The target is a recombinase family protein from Streptomyces: MRQSTARRTQSWMDRERADHARLYPHEVRIEVDPYGPLGAARRENLDRVVAQVRARGRNPRVCLYAPSFDGQVPRASLESAANYAERQSWQVGPQQFYTDPSGATAPQDRPGWSLVRQQVRAGFADGVVVITADVVSRQAAQYREELDWFEEHHGFIALVVSEPVTGLA

The starting design was a 69-residue minibinder: SRALEEILEMLEAVPVTPAQEAIKAMIRGAIRQLIREGPSPELGESIRMLRNLLRGFRQLVAEEAREAQ

The predicted pose of the binder on its target:
């Protein structure tokens, strides 16, 4: 039953994208929340992959990904992602951390993100840990494309800061 | 943008532990990056995403505070 929600929400999001609502979010609360259904899809896939890996008798293995600023390794962000993985009892593979310069580049144009995808596609990683969804993309359409790609390749995206629970302030 | 400045003010008001400061700093960087970029057709969507991110961060902080009692 979980699997149909993401497809319906994409259609709604395309229909609900009014130009001025995009620039003035204080008026957007009466429309469909485009990020709520993406969060549900992400969490459902994460739970599914984790359960499958555990059914095979092991804990998930993950890589870490964070944006870099001024060409410097984002140590604090990578440490936060690593601590998150440790709390989940997930293993971080040796040297399995990747970075790209911060900015608006689409995920497919980022060398570090491409390496993350290669680890997942090859089966060396079951998922990736990032701090926040905008690290993947600030655009919902691009974020959706990455979530779909990970699901197709049996990998998950984990967020240290997960999506807000609807109805809480 | 006024909305981005408001989100930044709300972020800075979130009480955090030392472990959470790295997360707060990264969110701050994302907001400041959008402020530097200025207006764009995608700005409204980015603002919505940042508001959701801020709500999620506040929930994380509150949950971790409850677990620490």
């Amino acid at each position: 039953m979980r699997q149909s929600t993401a497809r319906r929400t994409q259609s709604w999001m395309d229909r609900e994208r009014a130009d001025h609502a995009r620039l003035y979010p204080h008026e957007v609360r009466i429309e469909v929340d485009p990020y709520g259904p993406l969060g549900a899809a992400r969490r459902e896939n994460l739970d599914r992959v984790v359960a499958q890996v555990r059914a095979r008798g092991r804990n998930p293995r993950v890589c870490l990904y964070a944006p870099s600023f001024d060409g410097q390794v984002p140590r604090a962000s990578l440490e936060s992602a690593a601590n998150y993985a440790e709390r989940q009892s997930w293993q971080v593979g040796p040297q399995q951390f990747y970075t790209d310069p911060s900015g608006a580049t689409a995920p497919q144009d980022r060398p570090g993100w491409s390496l993350v995808r290669q680890q997942v596609r090859a089966g060396f990683a079951d998922g990736v840990v990032v701090i926040t969804a905008d690290v993947v993309s600030r655009q919902a359409a691009q974020y959706r494309e990455e979530l779909d790609w990970f699901e197709e390749h049996h990998g998950f995206i984990a967020l240290v800061v997960s999506e807000p629970v609807t109805g809480l302030a | 943008s006024r909305a981005l400045e408001e989100i930044l003010e709300m972020l800075e008001a979130v009480p955090v532990t030392p472990a959470q400061e790295a997360i707060k700093a990264m969110i701050r960087g994302a907001i400041r990056q959008l402020i530097r970029e200025g207006p764009s057709p995608e700005l409204g969507e980015s603002i919505r995403m940042l508001r959701n991110l801020l709500r999620g961060f506040r929930q994380l902080v509150a949950e971790e505070a409850r677990e620490a009692q």

The binder laid helices 2 and 3 across a site made mostly of loops. Its I23, M26, M49 and L53 covered target residues from I131 to R138, while its L34 and E37 met target R138, the latter through a salt bridge. Along helix 3, binder E45 reached target Y35, Q139 and A140, and binder N52, R55, F57 and Q59 lined the target stretch from V161 to L168.

All structures here were modeled, and the binding outcomes were predicted from them rather than measured. Each variant was built on and compared with the baseline, the best design up to that point. Substitutions always refer to the binder.

## Variant 1: M49Q

M49Q, in helix 3, reduced predicted binding. Methionine had rested against target Y35, A133, D134, S137 and R138, whereas glutamine reached only Y35, and binder N52 lost contact with target P164. A new hydrogen bond to Y35 apparently could not replace the broad packing of a flexible, nonpolar side chain.

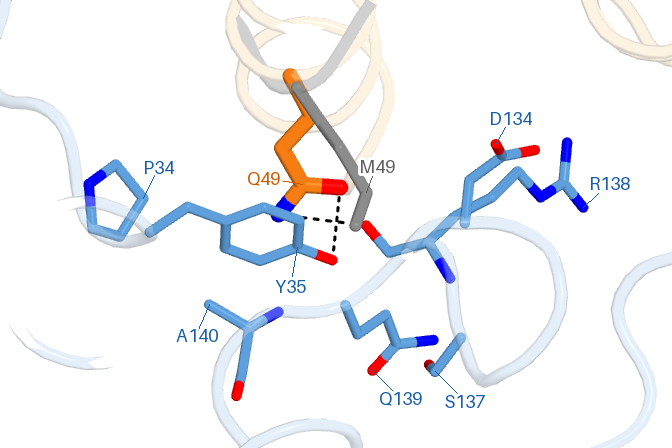
M49Q near target Y35, D134 and R138, with the old side chain in gray, the new one in orange and target residues in blue. The close-ups each come from a single predicted structure, whose polar contacts are dashed; some don't hold up in repeat predictions, and the text doesn't count them.

## Variant 2: R55H and F57Y

Predicted binding fell sharply with R55H and F57Y in helix 3. Arginine had lain against target P164 and phenylalanine against target V161, but the variant could not be placed reliably. Either histidine's shorter reach or a hydroxyl beside nonpolar valine may have been responsible.

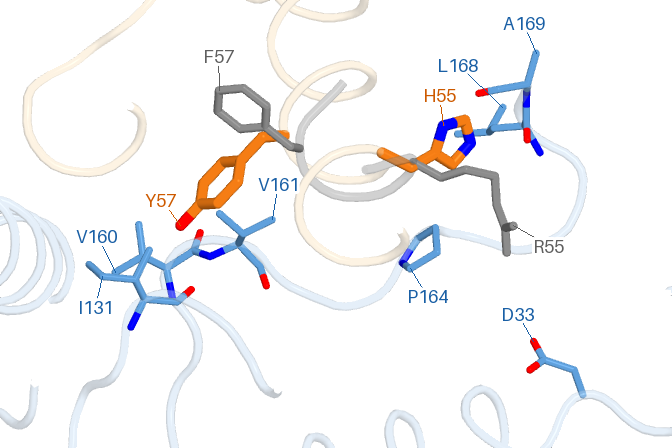
R55H and F57Y overlaid on the baseline pose, near target V161 and P164.

## Variant 3: I23F and S40I

Combining I23F in helix 2 with S40I in a loop was expected to reduce affinity greatly. I23 had packed against target I131, while S40 had no consistent partner. The new binding mode was uncertain. An aromatic ring may have crowded I131, although the loop substitution could also have mattered.

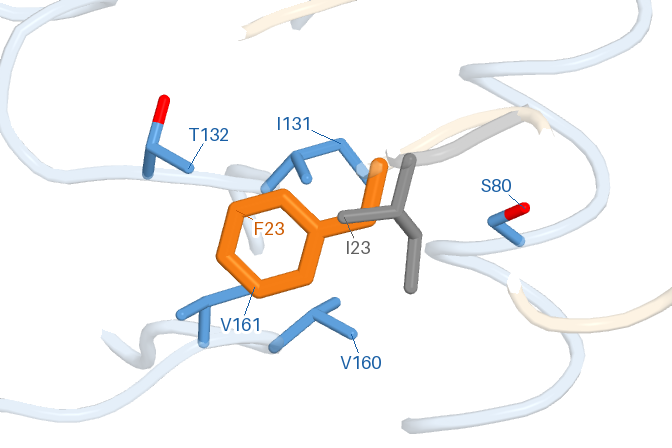
I23F overlaid on the baseline pose, near target I131 and V160.

## Variant 4: R51M and Q59D

R51M and Q59D, both in helix 3, strongly reduced predicted binding. R51 had made no stable contact, while Q59 had touched target P164 and L168 and hydrogen-bonded to the backbone of target V165. No dependable complex emerged. Both substitutions made the helix more negative, which may have been unfavorable, but their effects could not be separated.

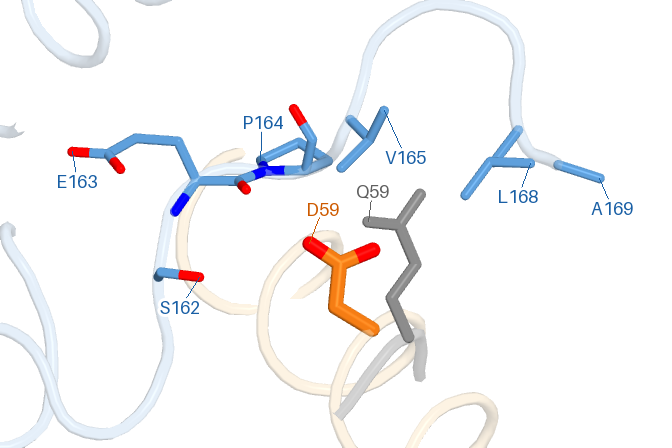
Q59D superimposed on the baseline pose, beside target P164, V165 and L168.

## Variant 5: R55Y and L60E

A large loss of affinity was predicted for R55Y with L60E. In helix 3, R55 had rested on target P164, and L60 had grazed target V160 and V161. The variant's placement was unresolved. A carboxylate beside those valines could be costly, as could replacing a flexible arginine with a rigid ring.

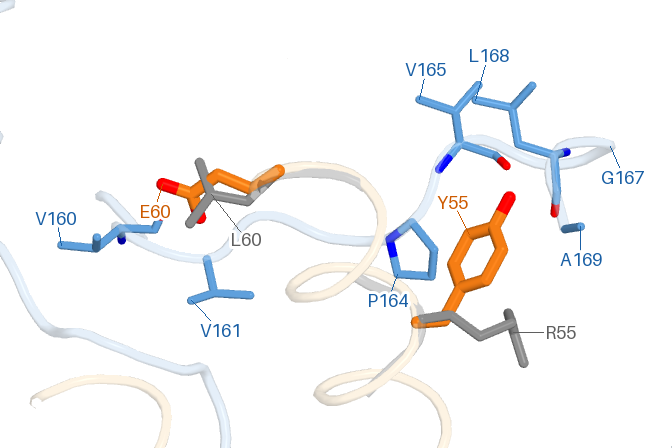
R55Y and L60E overlaid on the baseline pose, near target V160, V161 and P164.

## Variant 6: I23Y and S46Q

With I23Y in helix 2 and S46Q in helix 3, predicted binding was greatly reduced. I23 had contacted target I131, and S46 had only brushed target R138. Both replacements were larger, so crowding was plausible, but there was no trustworthy arrangement in which to check it.

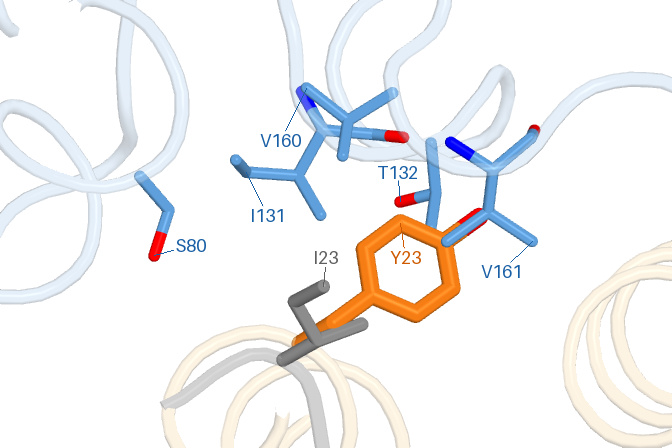
I23Y superimposed on the baseline pose, near target I131 and T132.

## Variant 7: L34V and I47V

L34V in helix 2 and I47V in helix 3 together improved predicted binding. V34 still packed against target R138, position 47 remained without a steady target contact, and binder S46 gained a hydrogen bond to R138. The shorter side chain at 34 may have let the arginine settle toward S46, though neither substitution was tested alone. Both entered the baseline.

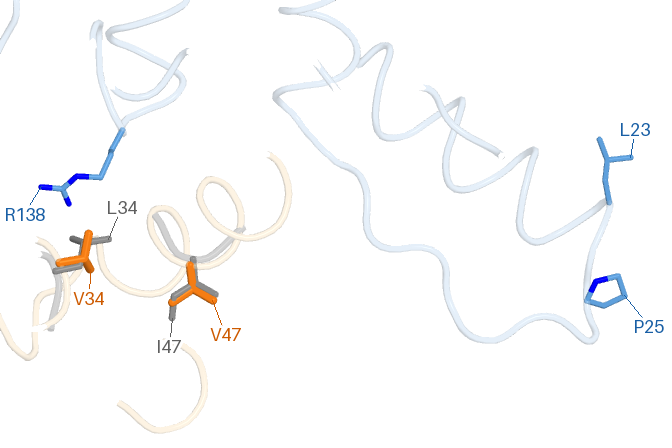
L34V and I47V, shown with target L23, P25 and R138.

## Variant 8: I23E

On its own, I23E was expected to reduce affinity severely. It replaced the helix 2 isoleucine that packed against target I131, and the binder no longer had a well-defined position. Burying a carboxylate means stripping away its water, a cost this nonpolar patch probably could not repay.

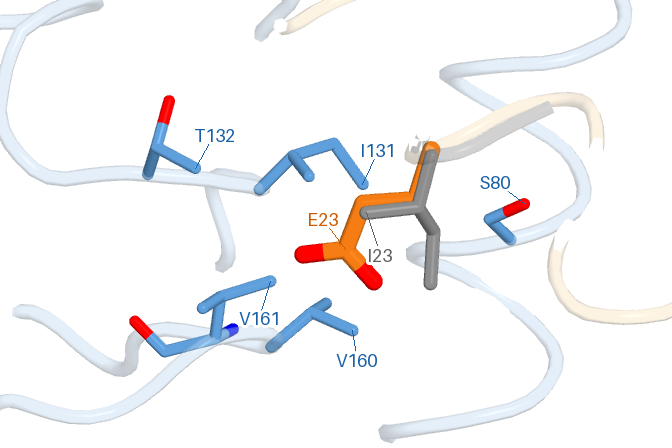
I23E overlaid on the baseline pose, near target I131, V160 and V161.

## Variant 9: Q33Y and G56S

Predicted binding dropped steeply with Q33Y in helix 2 and G56S in helix 3. Q33 had lightly touched target G103 and R138, and G56 had skimmed target V161, S162 and P164. The new contacts could not be assigned with confidence. Either position may have lacked room for a larger residue.

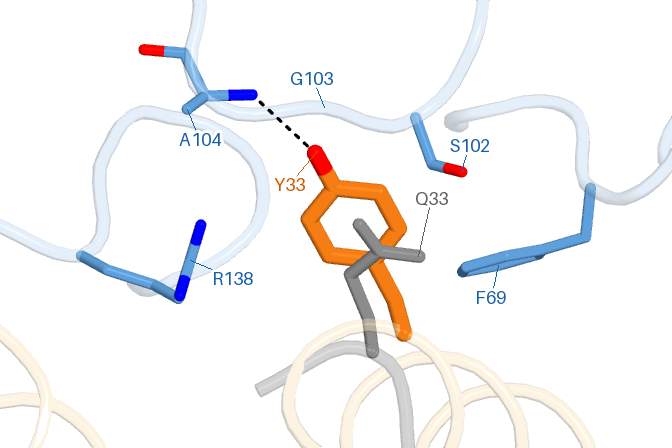
Q33Y beside target S102, G103 and R138.

## Variant 10: L60V

L60V, in helix 3, greatly reduced predicted binding. Leucine had just reached target V160 and V161, and valine made no lasting contact. So small a contact change did not explain so large an effect, although valine's lower helix propensity may have contributed.

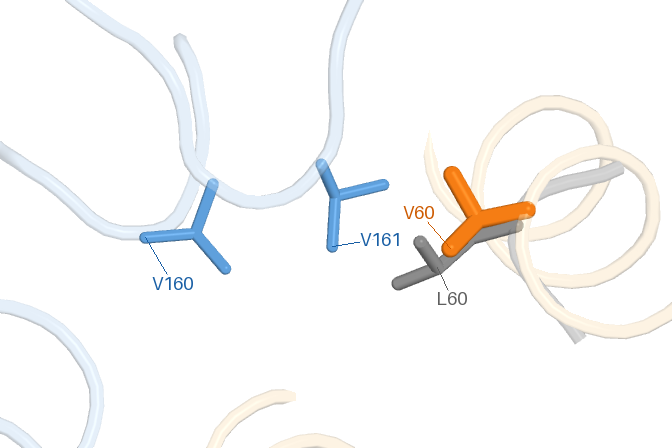
L60V with target V160 and V161.

## Variant 11: A30S

A30S, in helix 2, was expected to enhance affinity. Alanine had scarcely met target D134, whereas serine hydrogen-bonded to it, and binder M26 gained packing against target P67. The hydroxyl probably helped by giving the aspartate a partner with little added bulk. S30 joined V34 and V47 in the baseline.

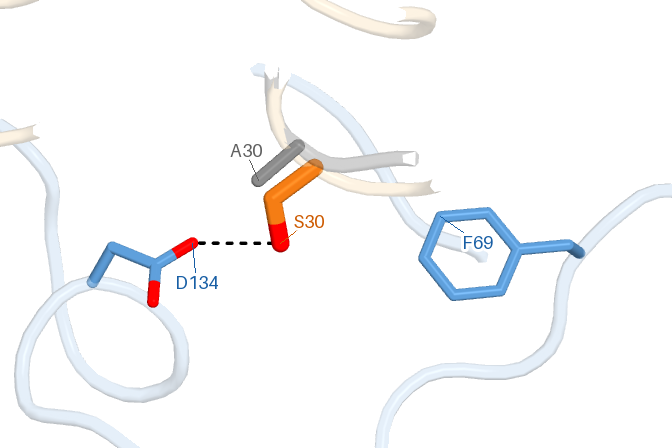
A30S near target F69 and D134.

## Variant 12: V34K

Predicted binding was much reduced by V34K in helix 2. Lysine still lay against target R138 but brought a positive charge close to it. Hydrogen bonds from binder S46 to R138 and from binder Q33 to target S102 disappeared, although binder M49 gained contact with target S137. Charge repulsion was the likely cause.

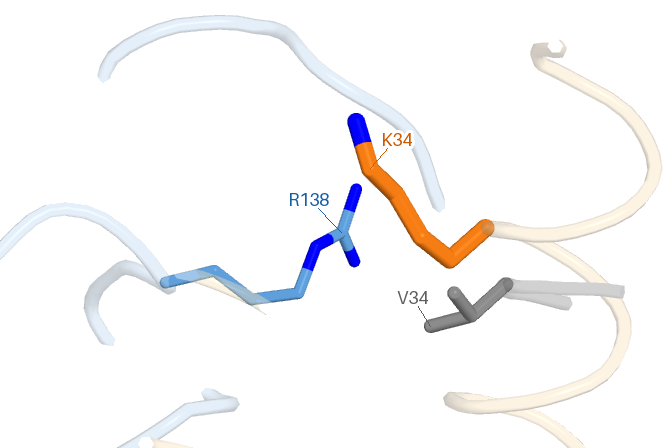
V34K beside target R138.

## Variant 13: L53V

Shortening a helix 3 side chain with L53V improved predicted binding. Valine kept leucine's contacts with target T132 and D134, while binder M26 gained packing against target F69, and binder L50 against D134. The compact residue may have let its neighbors seat more closely. V53 was carried forward into the baseline.

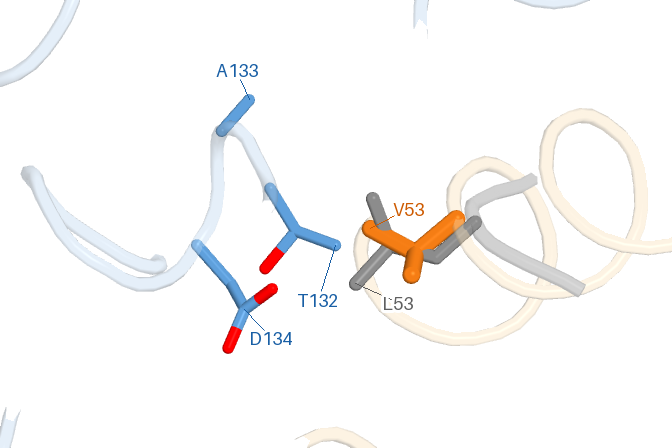
L53V with target T132, A133 and D134.

## Variant 14: Q59T

Q59T left predicted binding essentially unchanged. Late in helix 3, threonine gave up glutamine's packing against target P164 and L168 and its hydrogen bond to the target V165 backbone. Those contacts therefore seemed dispensable, and their loss alone was unlikely to explain variant 4. The baseline kept Q59.

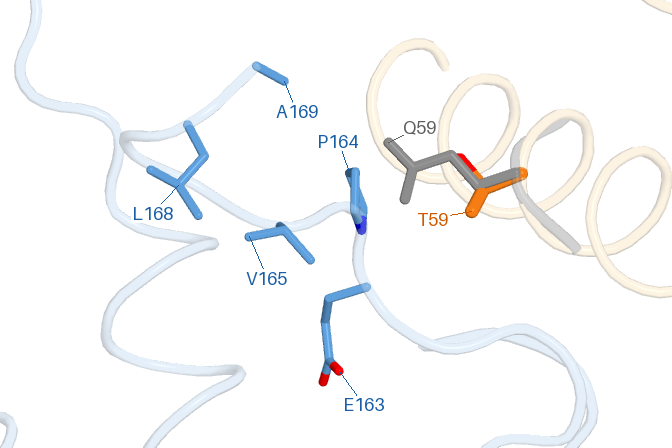
Q59T near target P164, V165 and L168.

## Variant 15: E45F

E45F, in helix 3, was expected to reduce affinity. Glutamate had packed against target Q139 and hydrogen-bonded to the backbone of target A140, whereas F45 made only a backbone hydrogen bond to target Y35. Binder N52 gained a hydrogen bond to target D33, but binder V53 lost contact with target D134. The region around A140 appeared to prefer a polar side chain.

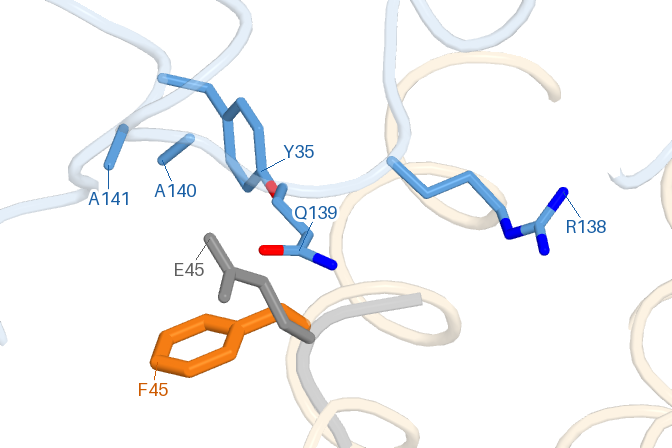
E45F among target Y35, Q139 and A140.

## Variant 16: R48E

Predicted binding stayed about the same after the charge reversal R48E in helix 3. Both side chains only grazed target Y35, although the variant lost the contact between binder I23 and target V160. Charge seemed to matter little at this peripheral position, and R48 was retained.

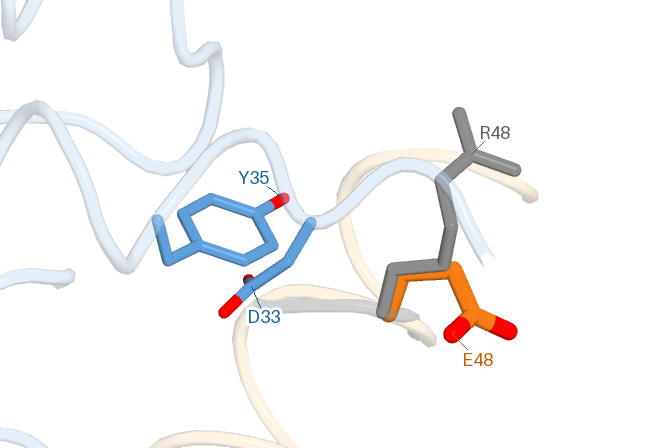
R48E near target D33 and Y35.

## Variant 17: N52H

No appreciable change in affinity was predicted for N52H in helix 3. Histidine packed against target Y35 and P164 as asparagine had, which may explain the tolerance. Binder M49 added a backbone hydrogen bond to Y35 without evident benefit, and the substitution was not kept.

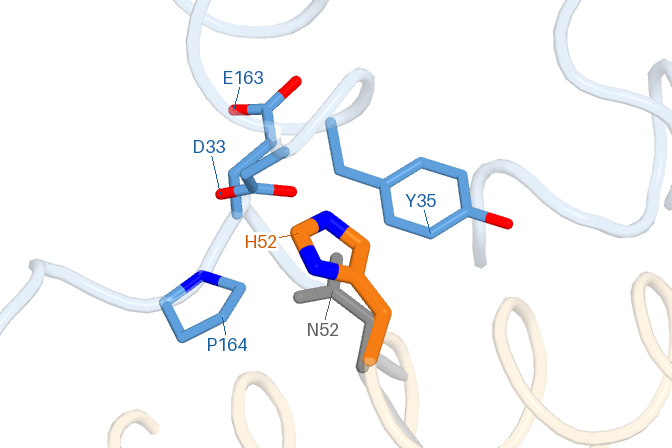
N52H with target Y35 and P164.

## Variant 18: E42N

With E42N, early in helix 3, predicted binding was effectively unchanged. Glutamate had rested against target Q139, which asparagine hardly reached, and binder S46 lost its hydrogen bond to target R138. This cautioned against crediting that bond alone for variant 7. E42 stayed in the baseline.

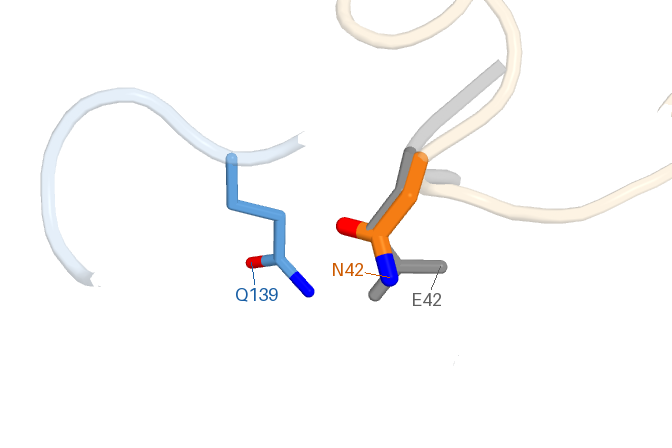
E42N beside target Q139.

## What the predictions favored

The best design carried A30S, L34V, I47V and L53V. Its predicted binding was greatly improved over the start, and its interface was modeled with confidence.

Its sequence was: SRALEEILEMLEAVPVTPAQEAIKAMIRGSIRQVIREGPSPELGESVRMLRNVLRGFRQLVAEEAREAQ

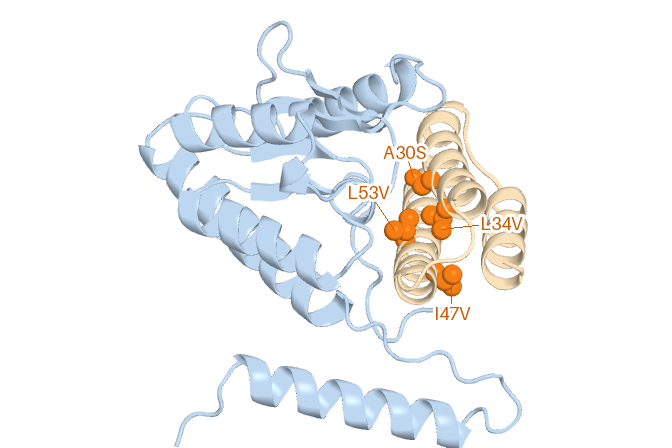
The whole final complex, with the target in pale blue, the binder in pale orange and side chains that differ from the start as orange spheres.

The predictions favored a nonpolar core with closely fitted side chains. Binder I23 sat against target I131 and V160, binder M26 spanned target P67, F69, I131, T132 and V135, and binder M49 covered target Y35, A133 and D134. Around target D134, they preferred a small hydrogen-bond donor at binder position 30 and a compact valine at 53.

Target R138 was best matched by binder V34, S46 and the salt-bridging E37, with binder E45 meeting the nearby target A140 backbone. Further along helix 3, the best design kept F57 and L60 by target V161, and R55 on target P164. Binder positions 42, 48, 52 and 59 each tolerated a polar replacement.

The predictions argued against a negative charge at binder position 23, a positive charge at 34, phenylalanine at 45, glutamine at 49 and valine at 60. New aromatic residues at 23, 33 and 55 also accompanied large predicted losses, but only in paired substitutions, so the case against each was less certain.